# Reshaping a minibinder for a Paenibacillus Nudix protein

Our target is a Nudix hydrolase domain-containing protein from Paenibacillus. The site we are looking at combines loops, strands and helices, with charged side chains, aromatic rings and exposed backbone.

Here is the target: MPENKLIGAAAILLNEEGHVLVVKHSYGRNNWDLPGGKAEANESARETAEREVFEETGLTVKAGKLTGIYYDPQFDMHHFVFIASVTAGQALPAPSSPEILECRFCPIGELPRPMSDFTYNRIMDAVQGSQELFHMIGPRQWLD

And here is our starting minibinder, 65 residues with three helices: MTREEQLKALAFEVADEVAKDLPKASPDEEVEEFTKRFTERAKKLGFSDDEIKIFARIFMAKYFR

This is the structural model for those sequences.
């Protein structure tokens, strides 16, 4: 009886060149996504983003500015997105869980495929400074 | 292997199968086909309707973003 709403969180981590960290899933369509996932018990959305970055990429980060909240009616889930920055002396991200094949810093104009429009829009909203904080997610499509 | 581990292994197997079988499907269409196949196979393995429903929702929310 899943009457509780779900909370998810993801991180926008930009390097000094303004390239964004994305991760390639090892399963399904092998799509690229932001590091992120579902909140656990007693965990804020901010802590979720920080934990998921560490679990997926090995980087220790601090989540900063909230750039958007995205309601997903498909799963009755709110996704929180934060700008994040590295807080420890990690040199490079690396795939750090079995669900991740690759981690990559990508230029905003050269994001890899497959990628959903949902992932793309979260990145663009964060980078371009969207004025709208709250978004409704429509049907997802793969980018060309 | 625990019950949760069995369901997780099955879910990844089905996710991979759906992506292979339906290369033109949208993300939402993949979710629909995953749900159908996962539910059918988990029932055959003896999992209850409630176990299947709860696990599938959490799995898809975590991995079908």
């Amino acid at each position: 009886m899943p009457e509780n709403k779900l909370i998810g969180a993801a991180a926008i981590l930009l390097n000094e060149e303004g390239h964004v960290l994305v991760v390639k899933h090892s399963y399904g369509r092998n799509n690229w996504d932001l590091p992120g996932g579902k909140a656990e018990a007693n965990e804020s959305a901010r802590e979720t983003a920080e934990r998921e970055v560490f679990e997926e990429t090995g980087l220790t980060v601090k989540a900063g500015k909230l750039t958007g909240i995205y309601y997903d009616p498909q799963f009755d889930m709110h996704h929180f997105v934060f700008i994040a920055s590295v807080t420890a002396g990690q040199a490079l991200p690396a795939p750090s869980s079995p669900e991740i094949l690759e981690c990559r810093f990508c230029p905003i104009g050269e994001l890899p495929r497959p990628m959903s429009d949902f992932t793309y829009n979260r990145i663009m909203d964060a980078v371009q400074g969207s004025q709208e904080l709250f978004h409704m997610i429509g049907p997802r499509q793969w980018l060309d | 292997m625990t019950r949760e581990e069995q369901l997780k292994a099955l879910a990844f197997e089905v996710a991979d199968e759906v992506a292979k079988d339906l290369p033109k499907a949208s993300p939402d269409e993949e979710v629909e086909e995953f749900t159908k196949r996962f539910t059918e196979r988990a029932k055959k393995l003896g999992f209850s309707d409630d176990e299947i429903k709860i696990f599938a929702r959490i799995f898809m929310a975590k991995y079908f973003r």

All structures here are computed, so every binding outcome is a prediction rather than a measurement. Each design makes replacements in the best binder so far, which I call the parent. Residues belong to the binder unless I assign them to the target.

## Ala15→Arg, Glu30→Lys, Ile58→Lys

We begin with a positive charge in each helix. Ala15 grazes target Gly28, Glu30 forms a salt bridge with target Arg29, and Ile58 rests against target Lys38. With these replacements in place, the target is predicted to be engaged far worse than by the parent. No reliable pose emerges, but placing lysines beside positive target residues plausibly causes repulsion.

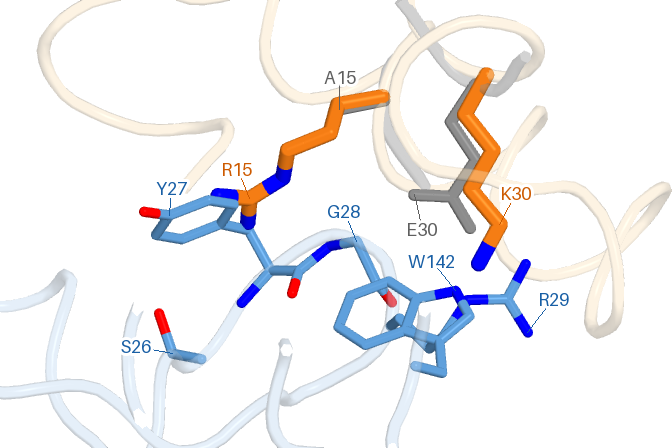
Glu30→Lys and Ala15→Arg, laid onto the parent's pose near target Gly28 and Arg29, with old side chains gray, new ones orange and target residues blue. Dashes in these pictures mark polar contacts in a single prediction; a bond that most other predictions lack is treated as absent in the text.

## Lys24→Gly, Ser26→Thr, Ile58→His

In the loop after helix 1, Lys24 has no steady partner and Ser26 skims target residues 140 to 142. Ile58 lies against target Lys38. Following these replacements, the binder is expected to bind more tightly. His58 hydrogen-bonds to target Lys38 and reaches target Leu6, while Arg65 gains a salt bridge to target Glu56. Histidine may help because its neutral ring can accept a hydrogen bond from lysine, though its effect isn't isolated. We carry all three forward.

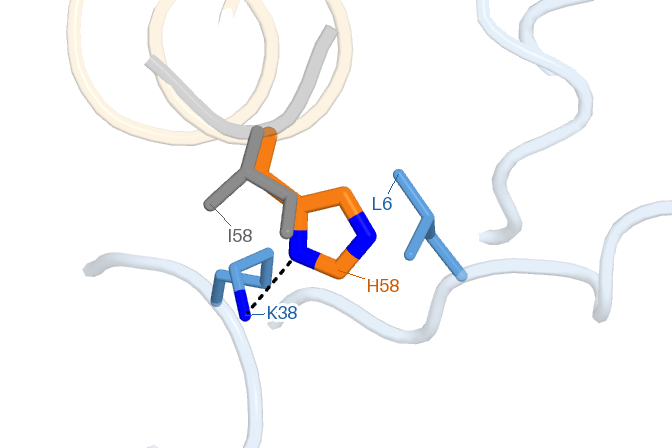
Ile58→His beside target Leu6 and Lys38.

## Asp28→Thr, His58→Phe, Ala61→Gln

Asp28, in helix 2, bonds to the backbone of target Arg140. In helix 3, His58 holds target Lys38, and Ala61 nestles against target Phe75 and Met77. Now, when it comes to these replacements, predicted binding gets far worse. Thr28 keeps its bond, Phe58 cannot make histidine's, and Gln61 extends to target His79. Tyr63 also loses contacts, so the larger residues may displace helix 3.

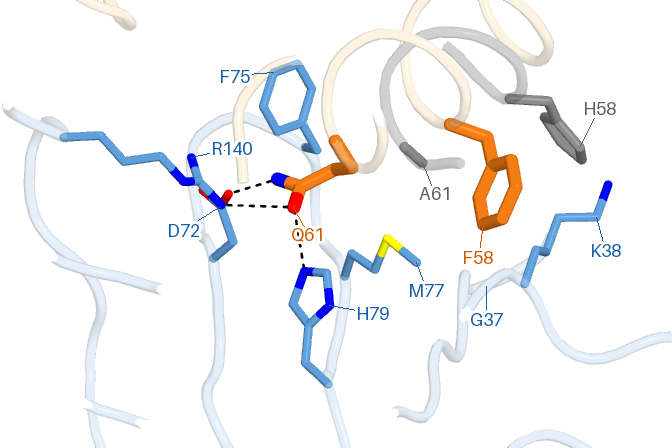
Ala61→Gln and His58→Phe among target Lys38, Phe75, Met77 and His79.

## Asp16→Glu, Val31→Thr, His58→Arg, Lys62→Arg

Asp16 bonds to the backbone of target Gly28, and Val31 touches target Gln74 and Phe75. His58 bonds to target Lys38, while Lys62 brushes that lysine and target Glu52. From what the model says, this set likely diminishes binding greatly. Glu16 and Thr31 keep their contacts and Arg62 stays peripheral. Arg58 puts positive charge beside target Lys38, making repulsion my main suspect.

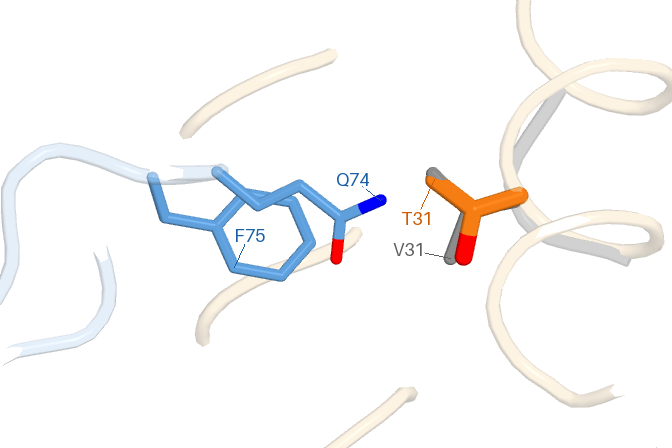
Val31→Thr beside target Gln74 and Phe75.

## Ala15→Tyr, Val31→Phe, Phe64→Trp

Here we install bulky aromatics. Ala15 grazes target Gly28, Val31 meets target Gln74 and Phe75, and Phe64, in the tail, just reaches target Arg140. The binder bearing these replacements is predicted to stick about as well as the parent. Tyr15 covers target Tyr27 and Gly28, Phe31 keeps valine's partners, and Trp64 lies against target Gln74, Phe75 and Arg140. There seems to be room, but added contact needn't bring a gain. We keep the parent.

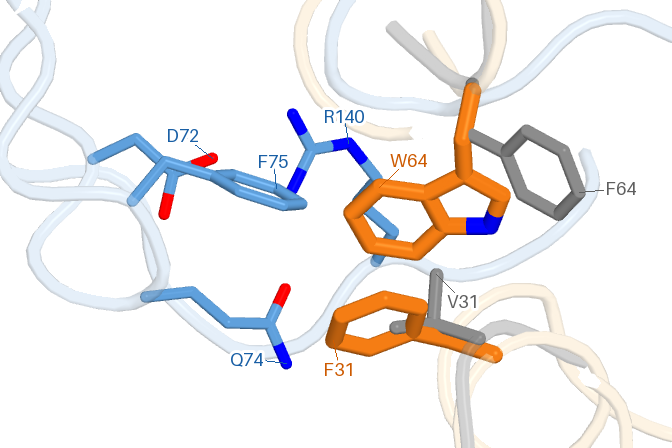
Val31→Phe and Phe64→Trp near target Gln74, Phe75 and Arg140.

## Leu22→Val, Pro23→Met, Ala25→Ile, Glu30→Thr

The loop binds through its backbone: Leu22 and Pro23 to target Arg29, Ala25 to target Trp142. Glu30 pairs with the same arginine. With these replacements in place, modelled engagement is far worse. All those bonds disappear, leaving Ile25 in glancing contact. Side chains influence backbone shape, so the loop has probably shifted.

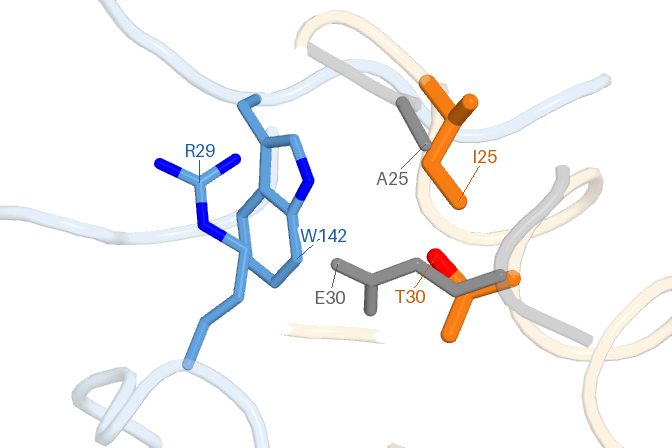
Ala25→Ile and Glu30→Thr beside target Arg29 and Trp142.

## Phe12→Ile, Ala19→Asp, Val31→Ile, Arg65→Asp

Phe12 lies against target Tyr27 and Glu99, Ala19 against target Gly28, and Val31 against target Gln74 and Phe75. The terminal Arg65 pairs with target Asp33 and Glu56. Following these replacements, the binder is expected to bind far less tightly. Asp19 gains a salt bridge to target Arg29, but Ile12 loses target Glu99, and Asp65 faces target Asp33. Repulsion between those aspartates and the missing ring could both contribute.

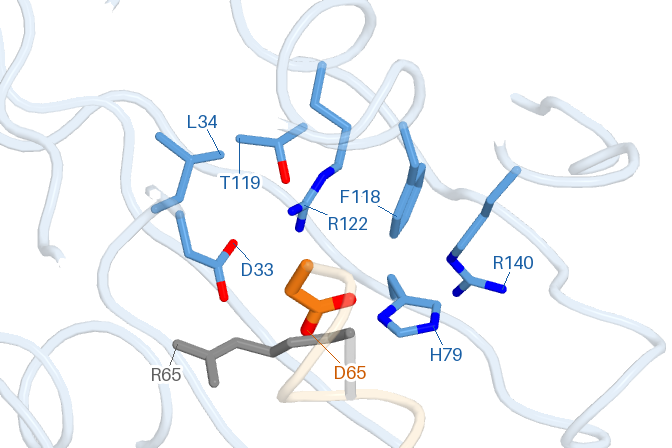
Arg65→Asp among target Asp33, Thr119 and Arg122.

## Phe12→Asn, Thr26→Lys, Arg57→Val

Phe12 touches target Tyr27 and Glu99, while Thr26 only skims the target. Arg57, in helix 3, pairs with target Glu3 and bonds to the backbone of target Asn4 and Phe75. When it comes to this trio, computed binding gets much worse. Val57 retains only target Leu6, Asn12 only target Tyr27, and Lys26 nothing steady. Valine's side chain cannot make arginine's polar bonds, which probably explains part of the loss.

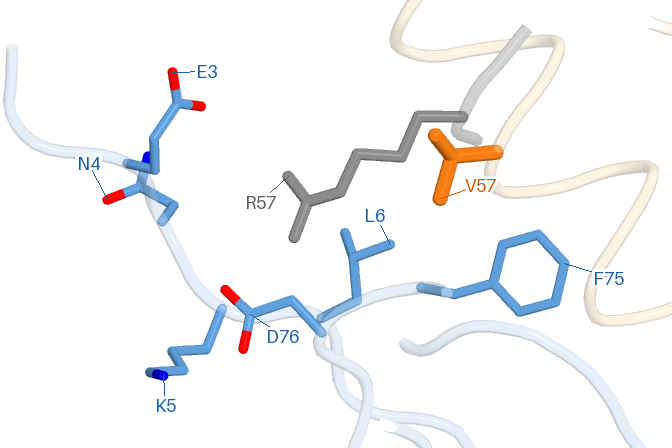
Arg57→Val near target Glu3, Asn4, Leu6 and Phe75.

## Pro23→Asn, Glu30→Arg, Lys62→Trp, Arg65→Lys

Pro23 and Glu30 both hold target Arg29, Lys62 brushes target Lys38 and Glu52, and Arg65 bonds to target acids and backbone. From what the model says, these replacements likely weaken binding severely. There is no trustworthy pose to inspect. Arg30 might repel target Arg29, or Trp62 might not fit, but those are guesses.

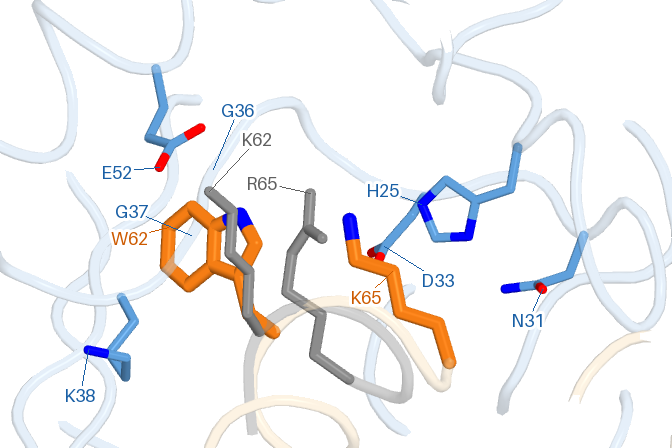
Arg65→Lys and Lys62→Trp, laid onto the parent's pose near target Asp33, Lys38 and Glu52.

## Asp16→Leu, Glu30→Gln, Tyr63→Asp

Asp16 bonds to target Gly28, Glu30 pairs with target Arg29, and Tyr63, ending helix 3, leans on target Tyr27 and Glu99. The binder bearing these replacements is predicted to stick far worse than the parent. Its pose is uncertain too. One possibility is that Asp63 gives up ring packing while bringing negative charge toward target Glu99.

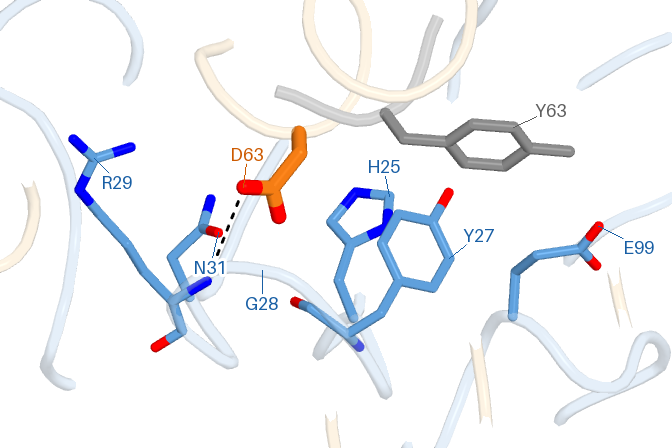
Tyr63→Asp near target Tyr27 and Glu99.

## Phe12→Asn, Asp16→Glu, Val31→Phe, Arg65→Ser

Phe12 and Asp16 hold target Tyr27 and Gly28, Val31 meets target Gln74 and Phe75, and Arg65 pairs with target Asp33 and Glu56. With this set in place, predicted engagement is far worse. Phe31 keeps its partners, but Asn12 and Glu16 hardly reach theirs. Ser65 loses the salt bridges, its backbone bonding to target Arg122. Loosening helix 1 and the tail together may be too much.

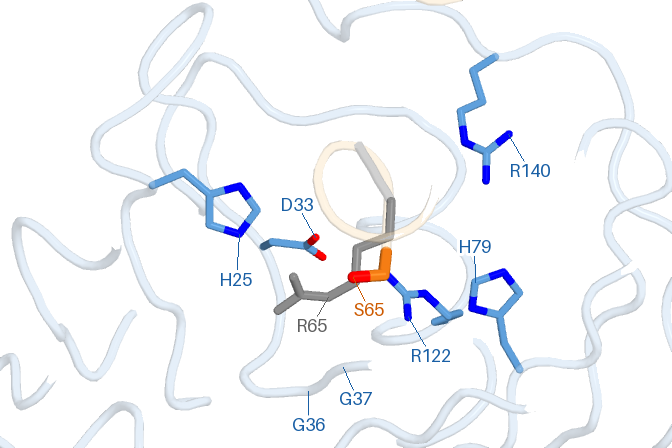
Arg65→Ser near target Asp33, Gly36 and Arg122.

## Lys8→Tyr, Pro23→Ala, Tyr63→Ser

Lys8, in helix 1, pairs with target Glu99, Pro23's backbone bonds to target Arg29, and Tyr63 contacts target Tyr27 and Glu99. Following these replacements, the binder is expected to bind less tightly. Tyr8 hydrogen-bonds to target Glu99, and Ser63 to target His25 and Tyr27, but Ala23 lets go. The new bonds apparently fail to repay what is lost.

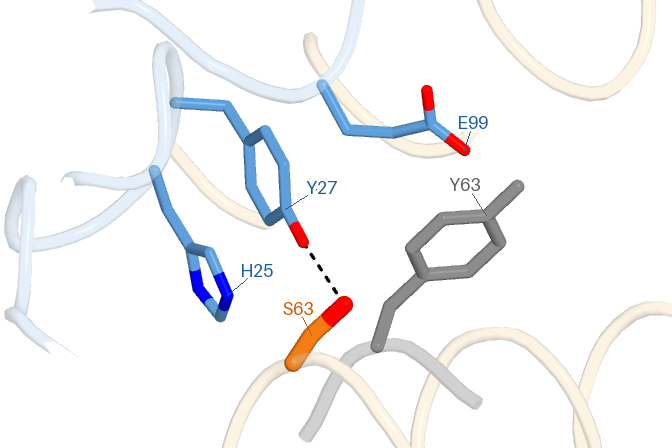
Tyr63→Ser beside target His25, Tyr27 and Glu99.

## Lys8→Arg, Lys62→Arg, Tyr63→His

Lys8 pairs with target Glu99, Lys62 brushes target Lys38 and Glu52, and Tyr63 leans on target Tyr27 and Glu99. Now, when it comes to these replacements, predicted binding gets better. Arg8 keeps the salt bridge, and His63 both touches and hydrogen-bonds to target Tyr27. Arg62 pairs with target Glu52 and Glu56, taking the latter from Arg65. Arginine's broad charged tip seems suited to these acids, though it missed them in the design containing Arg58. This becomes the parent.

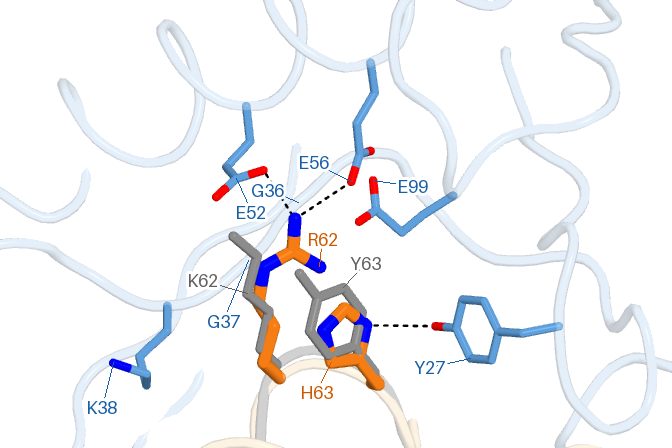
Tyr63→His and Lys62→Arg with target Tyr27, Glu52, Glu56 and Glu99.

## Ala15→Ile, Thr35→Ala, Ile54→His, Arg65→Ser

Ala15 grazes target Gly28, while Thr35 and Ile54, in helices 2 and 3, have no steady partners. Arg65 pairs with target Asp33 but now sits near the positive target Arg122. From what the model says, this set likely enhances binding. Ile15 meets target Tyr27, His54 hydrogen-bonds to target Glu3, and Ser65 to target Asp33; Ala35 stays out of contact.

Why might serine work this time? Perhaps because Arg62 now holds target Glu56, Phe12 and Asp16 are intact, and a repulsion is relieved. We carry all four forward.

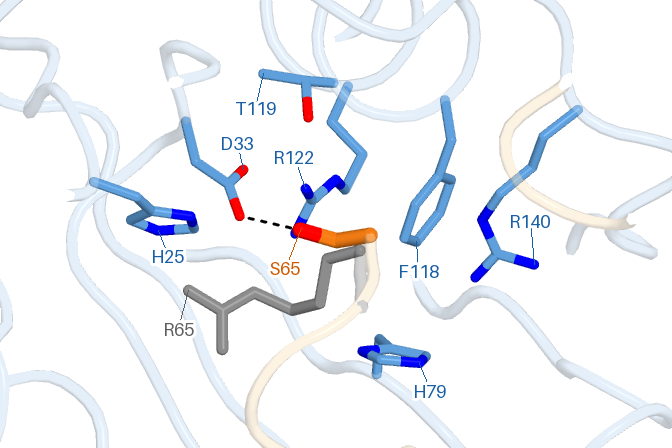
Arg65→Ser among target Asp33, Arg122 and Arg140.

## Asp16→Asn, Glu17→Lys, Glu30→Leu

Asp16 bonds to target Gly28, its neighbour Glu17 has no steady partner, and Glu30 pairs with target Arg29. The binder bearing these replacements is predicted to stick about as well as the parent. Asn16 keeps the bond and adds target Tyr27, Lys17 stays unengaged, and Leu30 lies along target Arg29. The salt bridge seems dispensable here, perhaps because packing remains. The parent stays.

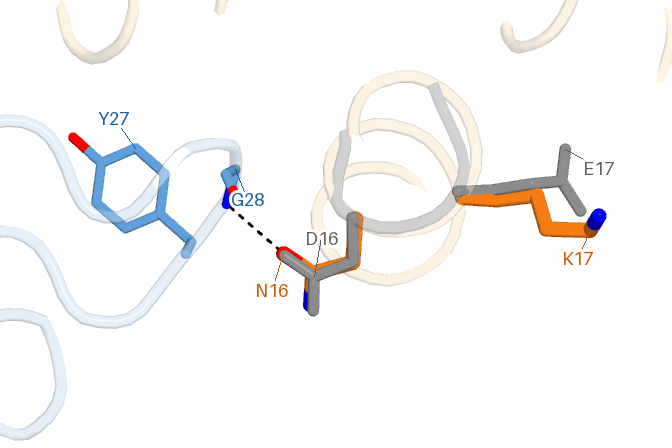
Asp16→Asn and Glu17→Lys with target Tyr27 and Gly28.

## Leu22→Met, Val31→Ile, Met60→Phe, Ala61→Glu

Leu22 now only brushes target Arg29, while Val31, Met60 and Ala61 surround target Phe75. With these replacements in place, modelled engagement is far worse. That ring stays covered, but Glu61 pushes its charge against target Leu6 and Met77, and Arg62 loses target Gly37, Lys38 and Glu56. A large acid probably suits this greasy spot poorly.

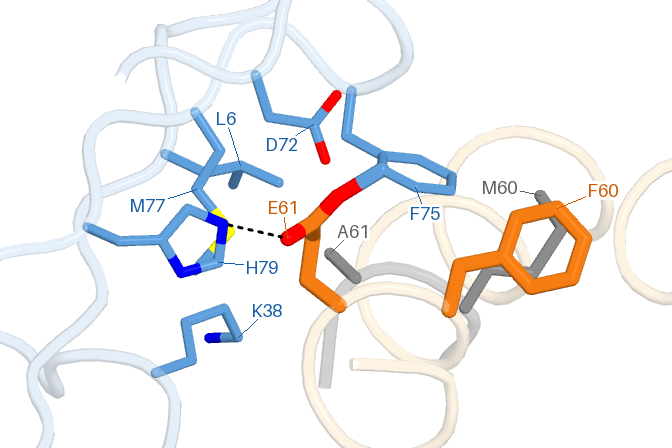
Ala61→Glu and Met60→Phe near target Leu6, Phe75 and Met77.

## Ala19→Asp, Leu22→Ile, Ala61→Glu

Ala19 rests on target Gly28 and Arg29, Leu22 skims that arginine, and Ala61 touches target Phe75. Following these replacements, the binder is expected to bind far less tightly. Asp19 and Ile22 bond to target Arg29, and Glu61 pairs with target Lys38, yet positions 31 and 61 both lose target Phe75. New salt bridges apparently cannot make up for disturbed packing.

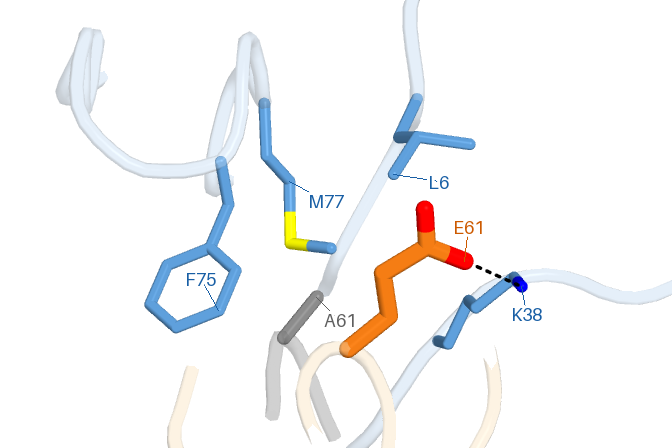
Ala61→Glu among target Leu6, Lys38, Phe75 and Met77.

## Ile15→Met, Asp16→Gln, Arg57→Glu

Ile15 touches target Tyr27, Asp16 bonds to target Gly28, and Arg57 links target Glu3, Asn4 and Phe75. When it comes to these replacements, predicted binding gets worse. Met15 still packs, but Gln16 and Glu57 both disengage. Reversing the charge beside target Glu3 is a likely contributor. We keep the parent.

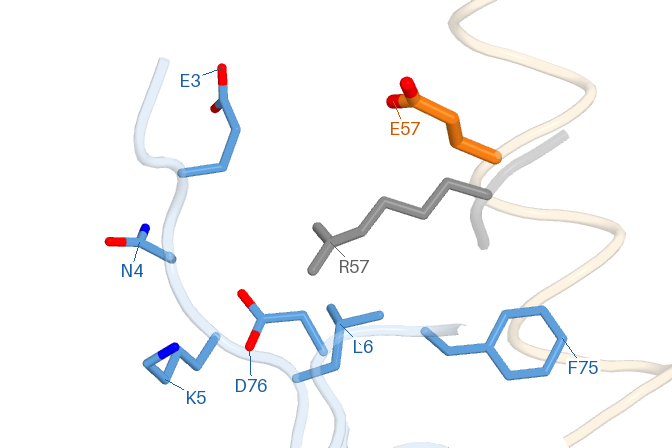
Arg57→Glu near target Glu3, Asn4 and Phe75.

## What this target wants

Our best design is the one that adds Ala15→Ile, Thr35→Ala, Ile54→His and Arg65→Ser to the inherited Arg8, Gly24, Thr26, His58, Arg62 and His63. It is predicted to bind far better than the start, with a confidently modelled interface.

Here is its sequence: MTREEQLRALAFEVIDEVAKDLPGATPDEEVEEFAKRFTERAKKLGFSDDEIKHFARHFMARHFS

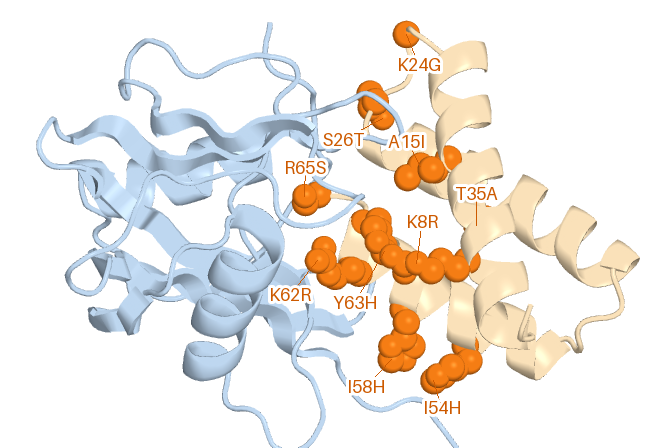
The final complex, with the target pale blue, the binder pale orange and side chains that differ from the start as orange spheres.

Because replacements come in groups, the lessons about single positions are inferences. Along helix 3, the predictions favor Arg57 and His54 toward target Glu3, histidine at 58 against target Lys38, and arginine at 62 for target Glu52 and Glu56. They favor a small alanine at 61, joining Val31 and Met60 around target Phe75.

Around target Tyr27, they favor rings at 12 and 63 and a hydrophobic side chain at 15, with a positive residue at 8 for target Glu99 and a short polar one at 16 for target Gly28. They also favor preserving the loop's backbone bonds to target Arg29 and Trp142. Position 30 can tolerate leucine, and 65 serine, in suitable surroundings.

Finally, the predictions favor avoiding like charges beside target Glu3, Arg29, Asp33 and Lys38, and keeping glutamine or glutamate out of position 61, even when a new salt bridge is on offer.